Mutating a minibinder against a Fervidobacterium glutamine amidotransferase type-2 domain-containing protein

Target sequence: MCRMAAFSSSNDICIVEVFDKVSVMAERGRGAPHDDGYGLIIQSQFEKFEHKSTKAIYEDADFRKLCEKLRGEVGIIHARKASPGIPVGLQQLHPFYIEGRYLAHNGTIRNANKANLFQSDTYDFFLSIHDFKDFEGLLNNVKKYVENHDFSGINFLLLDELDKSLYVGCIYTGDSEYFTLYYKADKTSFFVYSQEDVEDSLTPMENGQIFKVRNGEIIEEGKVF

Starting binder sequence: MTRTRELVAALSRGRLTVSASGPKSDLPPTPNQEAFEELLEIARRRLANGEDDEVWHRFTRDL

This is the structural model for those sequences.
Amino acid sequence: MCRMAAFSSSNDICIVEVFDKVSVMAERGRGAPHDDGYGLIIQSQFEKFEHKSTKAIYEDADFRKLCEKLRGEVGIIHARKASPGIPVGLQQLHPFYIEGRYLAHNGTIRNANKANLFQSDTYDFFLSIHDFKDFEGLLNNVKKYVENHDFSGINFLLLDELDKSLYVGCIYTGDSEYFTLYYKADKTSFFVYSQEDVEDSLTPMENGQIFKVRNGEIIEEGKVF
Amino acid sequence: MTRTRELVAALSRGRLTVSASGPKSDLPPTPNQEAFEELLEIARRRLANGEDDEVWHRFTRDL
């Protein structure tokens, strides 16, 4: 059970406000505390910046200060709460990376194959869906995974480093108040958060919905159920 | 110094990757490059002070 956010923009933006929103969700949001570490990836035109820490995101004042300088066009920030029986440590922090793609996830996949490098249900999901050519391919991979697994949530944020596309999936069988993703989009920017009350006027995603976002615009959408 | 910097970067738990097609290397540091150097400085101070934690010891053992 985790708290996360992602953004996509036509211009570099400072990440400190998005970082702070994940920090607030993790410390004081629904299901808090989410205190088993955090990770992020941000990408600009010419740079990628990655960081992971086992500190609770809301306790890392030194890194938060650096966020006042950090900028990107697209990014994912994830604050972890480990499921019972899952290892706590750097190796289990999101985002995970496979062949040019980053993925963060919220939820539990009860029948996932955890015989992987990270003993992670998230990594099992990522292995199953990461190889796609286009948006329809991703939809089909996710639909097949959903049809064959028992889960509370498979909410995901996926960043493709090659073209800076952001894919956002809102998929759950658990508590809709906990799992619904909320977004704000205009002509130049897109933000998505795992909790509604982090700012005004957020739109809920529909259950089963997946977006493809590039340069701040939702350019494709579909449903897996 | 390259090996020492690589150790400090690993201990910082951060990574900055710069595209080969990016701006020329003699330009002023970008804000992200400045943030990364500050992250490295935090890691250097922890190393110099002998600060211990479980993650630090496991990380350095695996290098």

All structures here, and every verdict on whether binding rises, falls or holds, are computed rather than measured.

1. Q: In the binder's second strand, Arg15 pairs backbones with target Glu50 and Leu16 rests on target Phe49; in its helix, Glu34 forms a salt bridge with target Lys69. What do p.Arg15Leu, p.Leu16Gln and p.Glu34Asp do?
A: Predicted affinity is far lower, and the starting design remains the parent. The binder shifts, and none of the new residues keeps a steady contact. Losing a hydrophobic partner for target Phe49 may contribute, though the mutations cannot be judged separately.

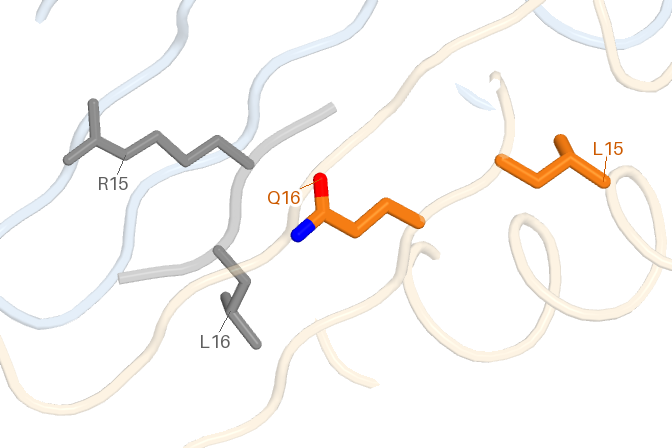
p.Arg15Leu and p.Leu16Gln, with the old binder overlaid on the new pose, old side chains gray, new ones orange, and no target residue (otherwise blue) near enough to draw. These views use one predicted model apiece and draw its polar contacts as dashes; the discussion ignores those that don't recur across predictions.

2. Q: Binder Ser12, in the first strand, grazes target His51; binder Pro31, in the helix, touches target Arg71; and binder Asp62, in the third strand, has no steady contact. What follows from p.Ser12Arg, p.Pro31Ser and p.Asp62Glu?
A: The design is expected to be a stronger binder and becomes the parent. Binder Ser31 hydrogen-bonds to the backbone of target Lys69, binder Glu62 pairs backbones with target Phe46, and binder Arg12 has no steady partner. The pose shifts, and engaging the third strand may underlie the gain.

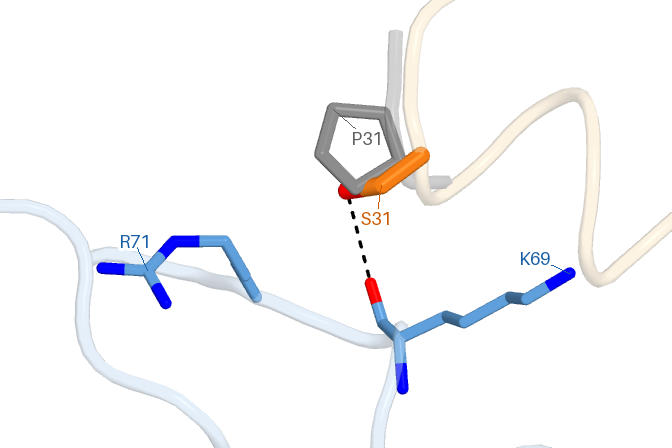
p.Pro31Ser with target Lys69 and Arg71.

3. Q: Leu47 in the binder's helix makes no lasting contact, while Val55 in its third strand lies against target Ser53. How do p.Leu47Lys and p.Val55Thr fare?
A: Predicted affinity is higher, and both are carried forward. Binder Thr55 touches target His51 as well as Ser53, binder Phe59 reaches target Phe49, and binder Lys47 stays off the interface. Threonine, similar in shape to valine, may better suit these polar neighbors, though its effect is not isolated.

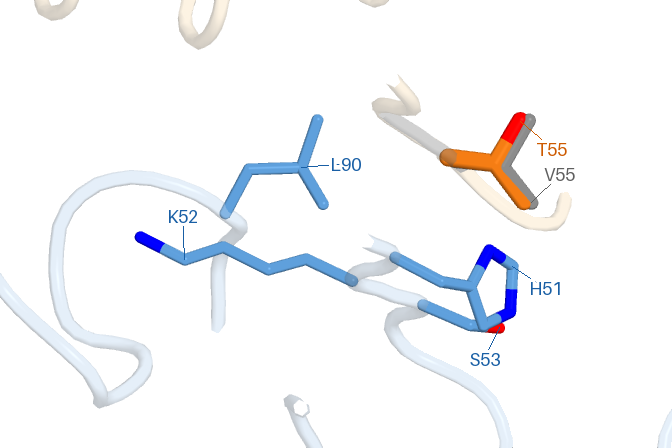
p.Val55Thr among target His51, Lys52, Ser53 and Leu90.

4. Q: Glu51 in a binder loop brushes target Lys55, and His57 in the binder's third strand packs against and hydrogen-bonds to target His51. What comes of p.Glu51Asp and p.His57Phe?
A: Predicted affinity is about the same, so the parent stays. Binder Asp51 forms a salt bridge with target Lys55, while binder Phe57 keeps the packing without the hydrogen bond. Either that bond matters little or gains and losses offset each other.

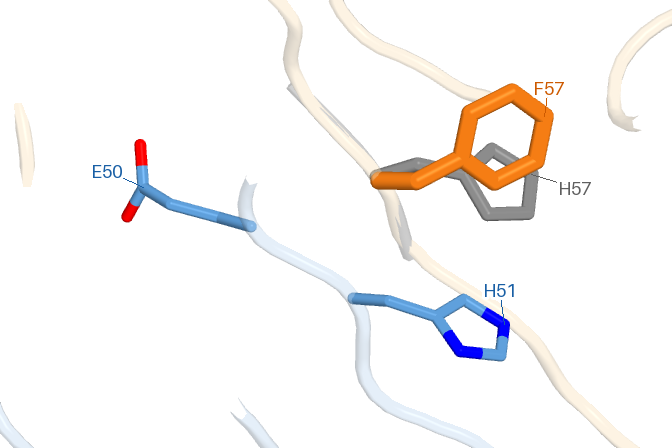
p.His57Phe beside target Glu50 and His51.

5. Q: The binder's helical Ala35 and Phe36 touch target Leu70 and Phe49, respectively, and binder Glu51 skims target Lys55. What happens with p.Ala35Gln, p.Phe36Lys and p.Glu51Asp?
A: A far weaker binder is expected, and the parent is kept. The complex cannot be placed reliably, so new contacts are unknown. Since p.Glu51Asp is tolerated in step 4, the likelier cause is placing long polar side chains against hydrophobic target residues.

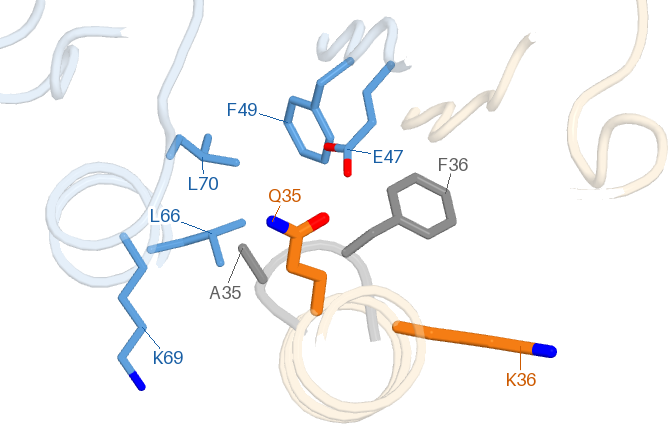
p.Ala35Gln and p.Phe36Lys with target Glu47, Phe49, Leu66, Lys69 and Leu70.

6. Q: Binder Ala35 sits against target Leu70, and Arg58 in the binder's third strand packs and pairs backbones with target Glu50. What is the effect of p.Ala35Glu and p.Arg58Tyr?
A: Predicted affinity is much lower, and neither is retained. Again no trustworthy pose emerges. Both designs that enlarge binder Ala35 fare badly, suggesting a need for something small and nonpolar there, although removing a positive charge beside target Glu50 could also hurt.

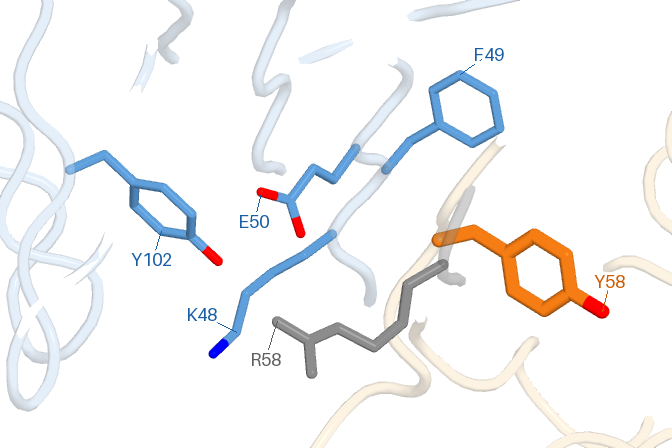
p.Arg58Tyr with target Lys48, Phe49, Glu50 and Tyr102.

7. Q: Val8 in the binder's first strand contacts target Phe118, and binder Phe36 contacts target Phe49. How do p.Val8Phe and p.Phe36Tyr compare with the parent?
A: They leave predicted affinity essentially unchanged and are not adopted. Binder Tyr36 still meets target Phe49, presumably because it keeps an aromatic ring. Binder Phe8 has no steady contact, hinting that the one with target Phe118 is dispensable.

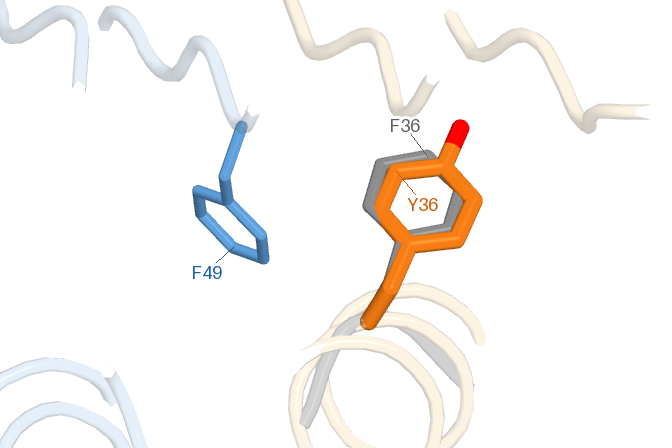
p.Phe36Tyr beside target Phe49.

8. Q: Ala10 in the binder's first strand has no steady partner, while Thr30, just before its helix, packs against and hydrogen-bonds to target Glu47. What do p.Ala10Val and p.Thr30Ser bring?
A: Predicted affinity is far higher, making this the new parent. Binder Ser30 keeps the hydrogen bond, and binder Val10 remains off the interface. Binder Ala35 now touches target Lys69, and the backbone of binder Trp56 bonds to target His51, while binder Arg3, Val8 and Leu11 lose contacts. The binder may settle differently, but the contacts do not explain so large a gain.

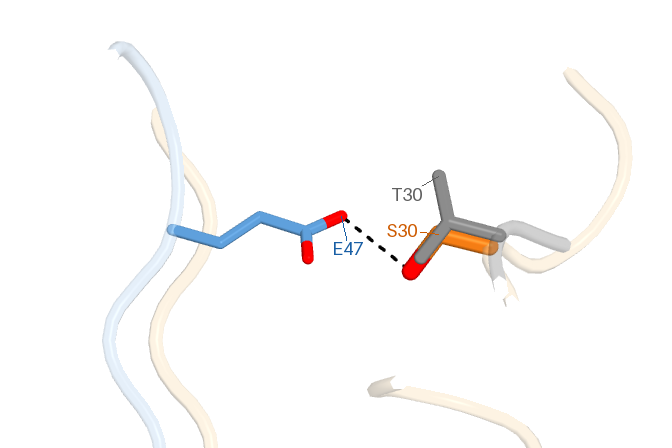
p.Thr30Ser beside target Glu47.

9. Q: Binder Glu34 now only grazes target Lys69, and Phe59 in the binder's third strand leans on target Glu47. What results from p.Glu34Lys and p.Phe59Asp?
A: The design is expected to be a much weaker binder and is dropped. Binder Asp59 puts a negative charge near target Glu47, which loses its hydrogen bond to binder Asn32. Repulsion and lost aromatic packing are plausible causes; binder Lys34 makes no steady contact.

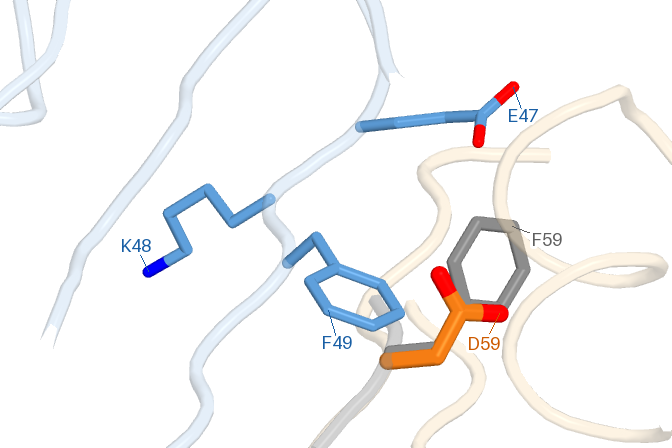
p.Phe59Asp with target Glu47, Lys48 and Phe49.

10. Q: Asp53 in a binder loop forms a salt bridge with target Lys55, and binder His57 rests on target His51. What do p.Asp53Ser and p.His57Phe do?
A: Predicted affinity holds roughly level, and the parent stands. Each new side chain touches the same target residue as before. The salt bridge disappears, so it probably adds little.

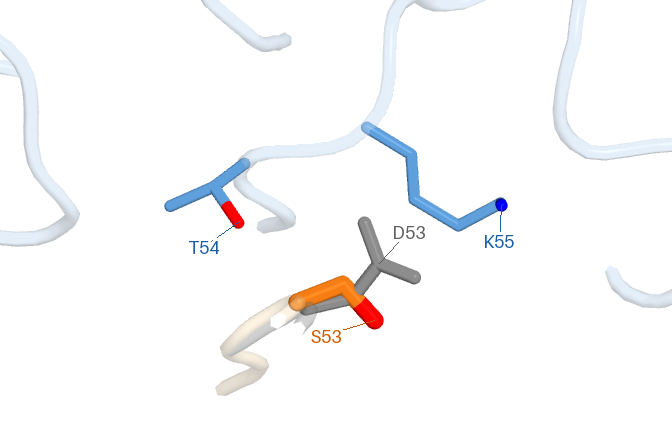
p.Asp53Ser near target Thr54 and Lys55.

11. Q: The binder's helical Ile42 touches target Asp62 and Leu66, and binder Asp53 pairs with target Lys55. Trp56, in the binder's third strand, lies against target Glu50 and Lys52 and bonds through its backbone to target His51 and Lys52. How do p.Ile42Tyr, p.Asp53Leu and p.Trp56Val fare?
A: Similar binding is expected, and none is kept. Binder Tyr42 retains its neighbors, and binder Leu53 packs against target Thr54 and Lys55. Binder Val56 loses target Glu50 but preserves the backbone bonds, which may matter more than the large ring.

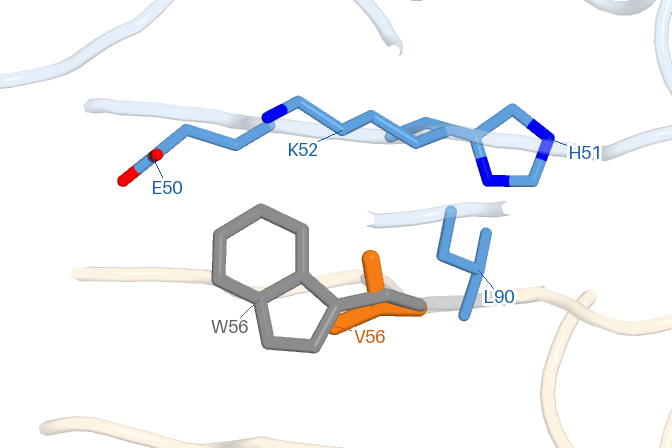
p.Trp56Val with target Glu50, His51, Lys52 and Leu90.

12. Q: The binder's helical Arg46 forms salt bridges with target Asp60 and Asp62, close to target Lys55. In the third strand, binder Arg61 forms one with target Glu47, and binder Glu62 pairs backbones with target Phe46. What follows from p.Arg46Glu, p.Arg61Pro and p.Glu62Asp?
A: Predicted affinity is lower, so the parent remains. Binder Glu46 attracts target Lys55 but faces the like charge of target Asp62. Binder Pro61 only skims target Phe46 and Glu47, while binder Asp62 keeps the pairing. Repulsion, lost salt bridges and proline's poor fit in strands could all contribute.

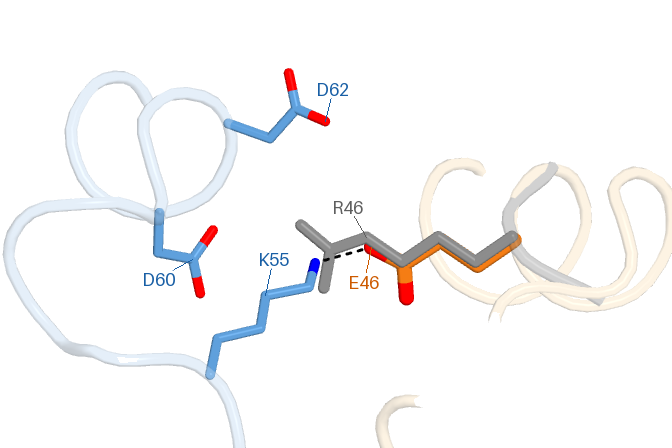
p.Arg46Glu with target Lys55, Asp60 and Asp62.

13. Q: Binder Arg46 bridges target Asp60 and Asp62, while Glu54 in a binder loop bonds through its backbone to target Thr54 and touches target Leu90. What about p.Arg46Lys with p.Glu54Arg?
A: There is little change in predicted affinity, and the parent is retained. Binder Lys46 has no steady contact, suggesting that the arginine's salt bridges are not essential. Binder Arg54 keeps the backbone bonds and packing, which may explain why charge reversal is tolerated.

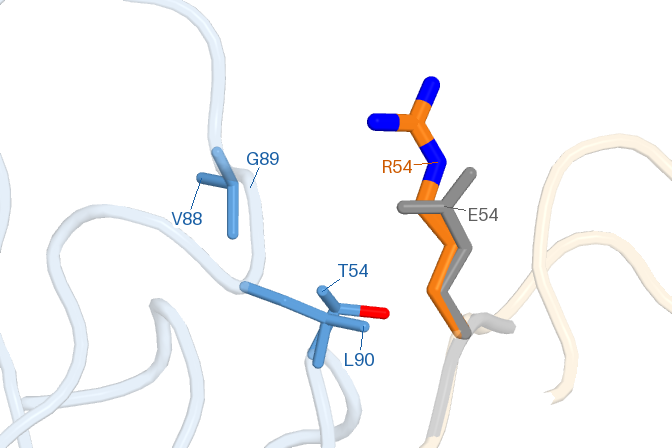
p.Glu54Arg with target Thr54, Val88, Gly89 and Leu90.

14. Q: Along the helix, binder Glu38 meets target Leu66 and binder Arg45 brushes target Asp62. What is the effect of p.Glu38Asp and p.Arg45Lys?
A: The design is expected to bind about as well as the parent, which stays. Binder Asp38 still meets target Leu66 and adds a salt bridge to target Lys69; binder Lys45 has no lasting contact. Competition from water may limit the new bridge's value.

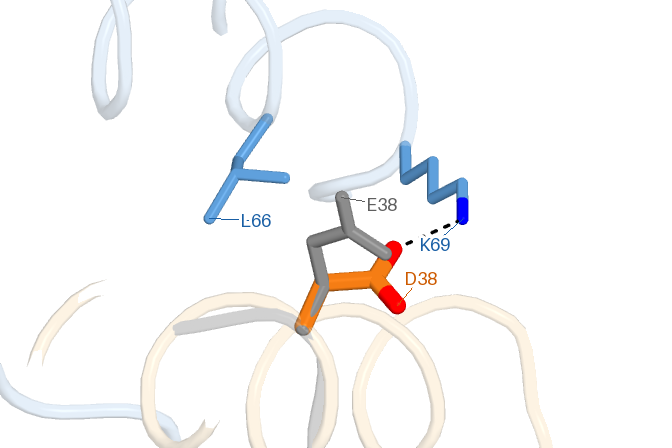
p.Glu38Asp near target Leu66 and Lys69.

15. Q: Binder Arg12 grazes target Gln91, and the binder's helical Leu39 nestles among target His51, Phe63 and Leu66. What comes of p.Arg12Tyr and p.Leu39Asn?
A: Predicted affinity is comparable, and neither is carried forward. Binder Tyr12 just reaches target Leu90. Binder Asn39 still touches target Phe63 and Leu66 and hydrogen-bonds to target His51, perhaps compensating for its greater polarity.

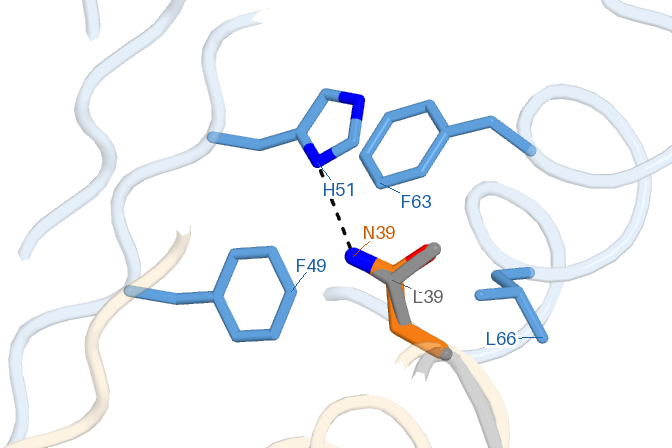
p.Leu39Asn among target Phe49, His51, Phe63 and Leu66.

16. Q: Binder Glu34 lightly contacts target Lys69, and binder Glu54 engages target Thr54 and Leu90. What happens with p.Glu34Arg and p.Glu54Asp?
A: Predicted affinity hardly moves, leaving the parent in place. Binder Asp54 preserves the backbone bonds and packing, and binder Arg34 has no steady partner. Tolerance of a positive charge here points to p.Phe59Asp as the likelier cause of the loss in step 9.

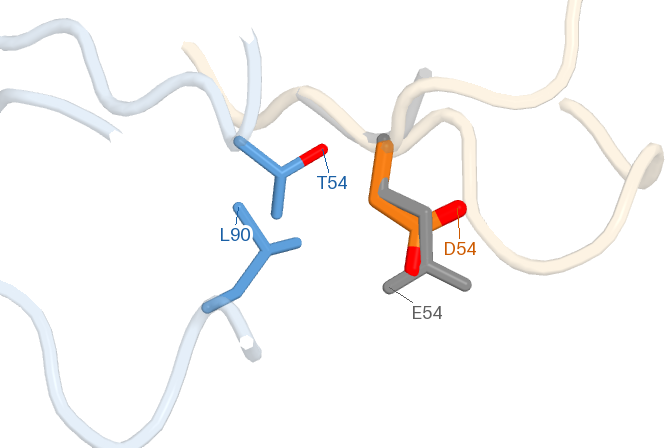
p.Glu54Asp beside target Thr54 and Leu90.

17. Q: Binder Arg45 skims target Asp62, and binder Glu62 packs and pairs backbones with target Phe46. How do p.Arg45Val and p.Glu62Asn fare?
A: Binding is predicted to be much the same, and the parent is unchanged. Binder Val45 makes no steady contact, while binder Asn62 keeps the backbone pairing, which apparently needs no negative side chain.

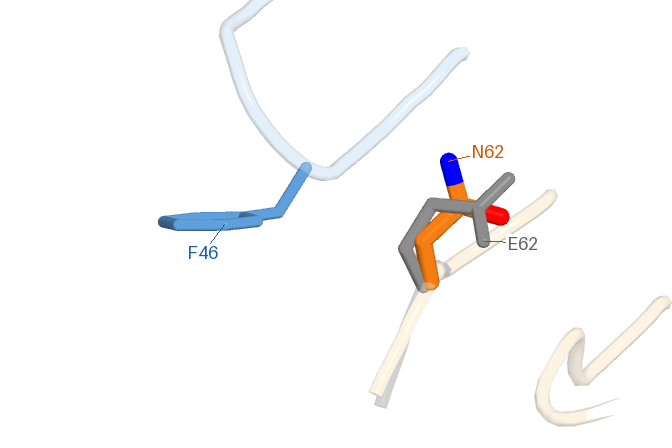
p.Glu62Asn beside target Phe46.

The best design is the one from step 8, carrying p.Ala10Val, p.Ser12Arg, p.Thr30Ser, p.Pro31Ser, p.Leu47Lys, p.Val55Thr and p.Asp62Glu. Its predicted affinity is far higher than the starting design's, and its interface is modelled with confidence.

Final binder sequence: MTRTRELVAVLRRGRLTVSASGPKSDLPPSSNQEAFEELLEIARRRKANGEDDETWHRFTREL

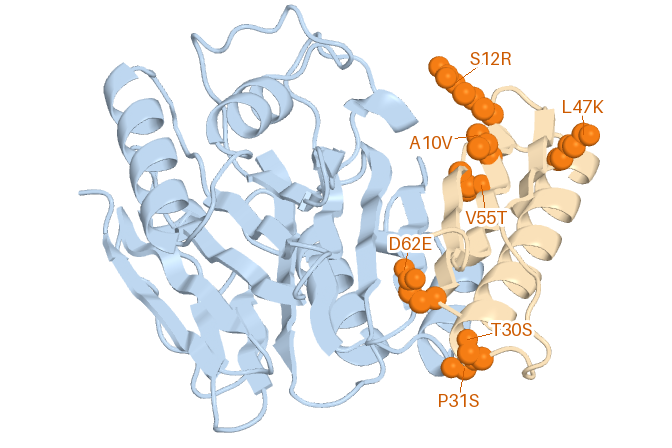
The final complex, with the target pale blue, the binder pale orange and side chains that differ from the start as orange spheres.

The predictions favor a binder whose residues 54 to 62 run along the target from Thr54 to Phe46. Binder positions 54, 56, 58, 60 and 62 supply the backbone pairing, and 54, 56 and 62 accept quite different side chains. Between them, the favored design sets Thr55 and a ring at 57 against target His51, and Phe59 and Arg61 against target Glu47.

The binder's helix carries the rest. Around its start, the predictions favor small polar residues: binder Ser30 and Asn32 bond to target Glu47, and binder Ser31 to the backbone of target Lys69. Binder Ala35, Leu39 and Ile42 then cover the target's hydrophobic Leu70, Phe63 and Leu66. Binder position 35 seems best kept small, whereas 39 tolerates asparagine and 42 tyrosine. Peripheral salt bridges appear to add little.

Although every step combines mutations, the predictions argue against long polar residues at binder position 35, lysine in place of the ring at 36, and an acid at 59 facing target Glu47. More tentatively, they disfavor glutamate at binder position 46, tyrosine at 58 and proline in the pairing strand.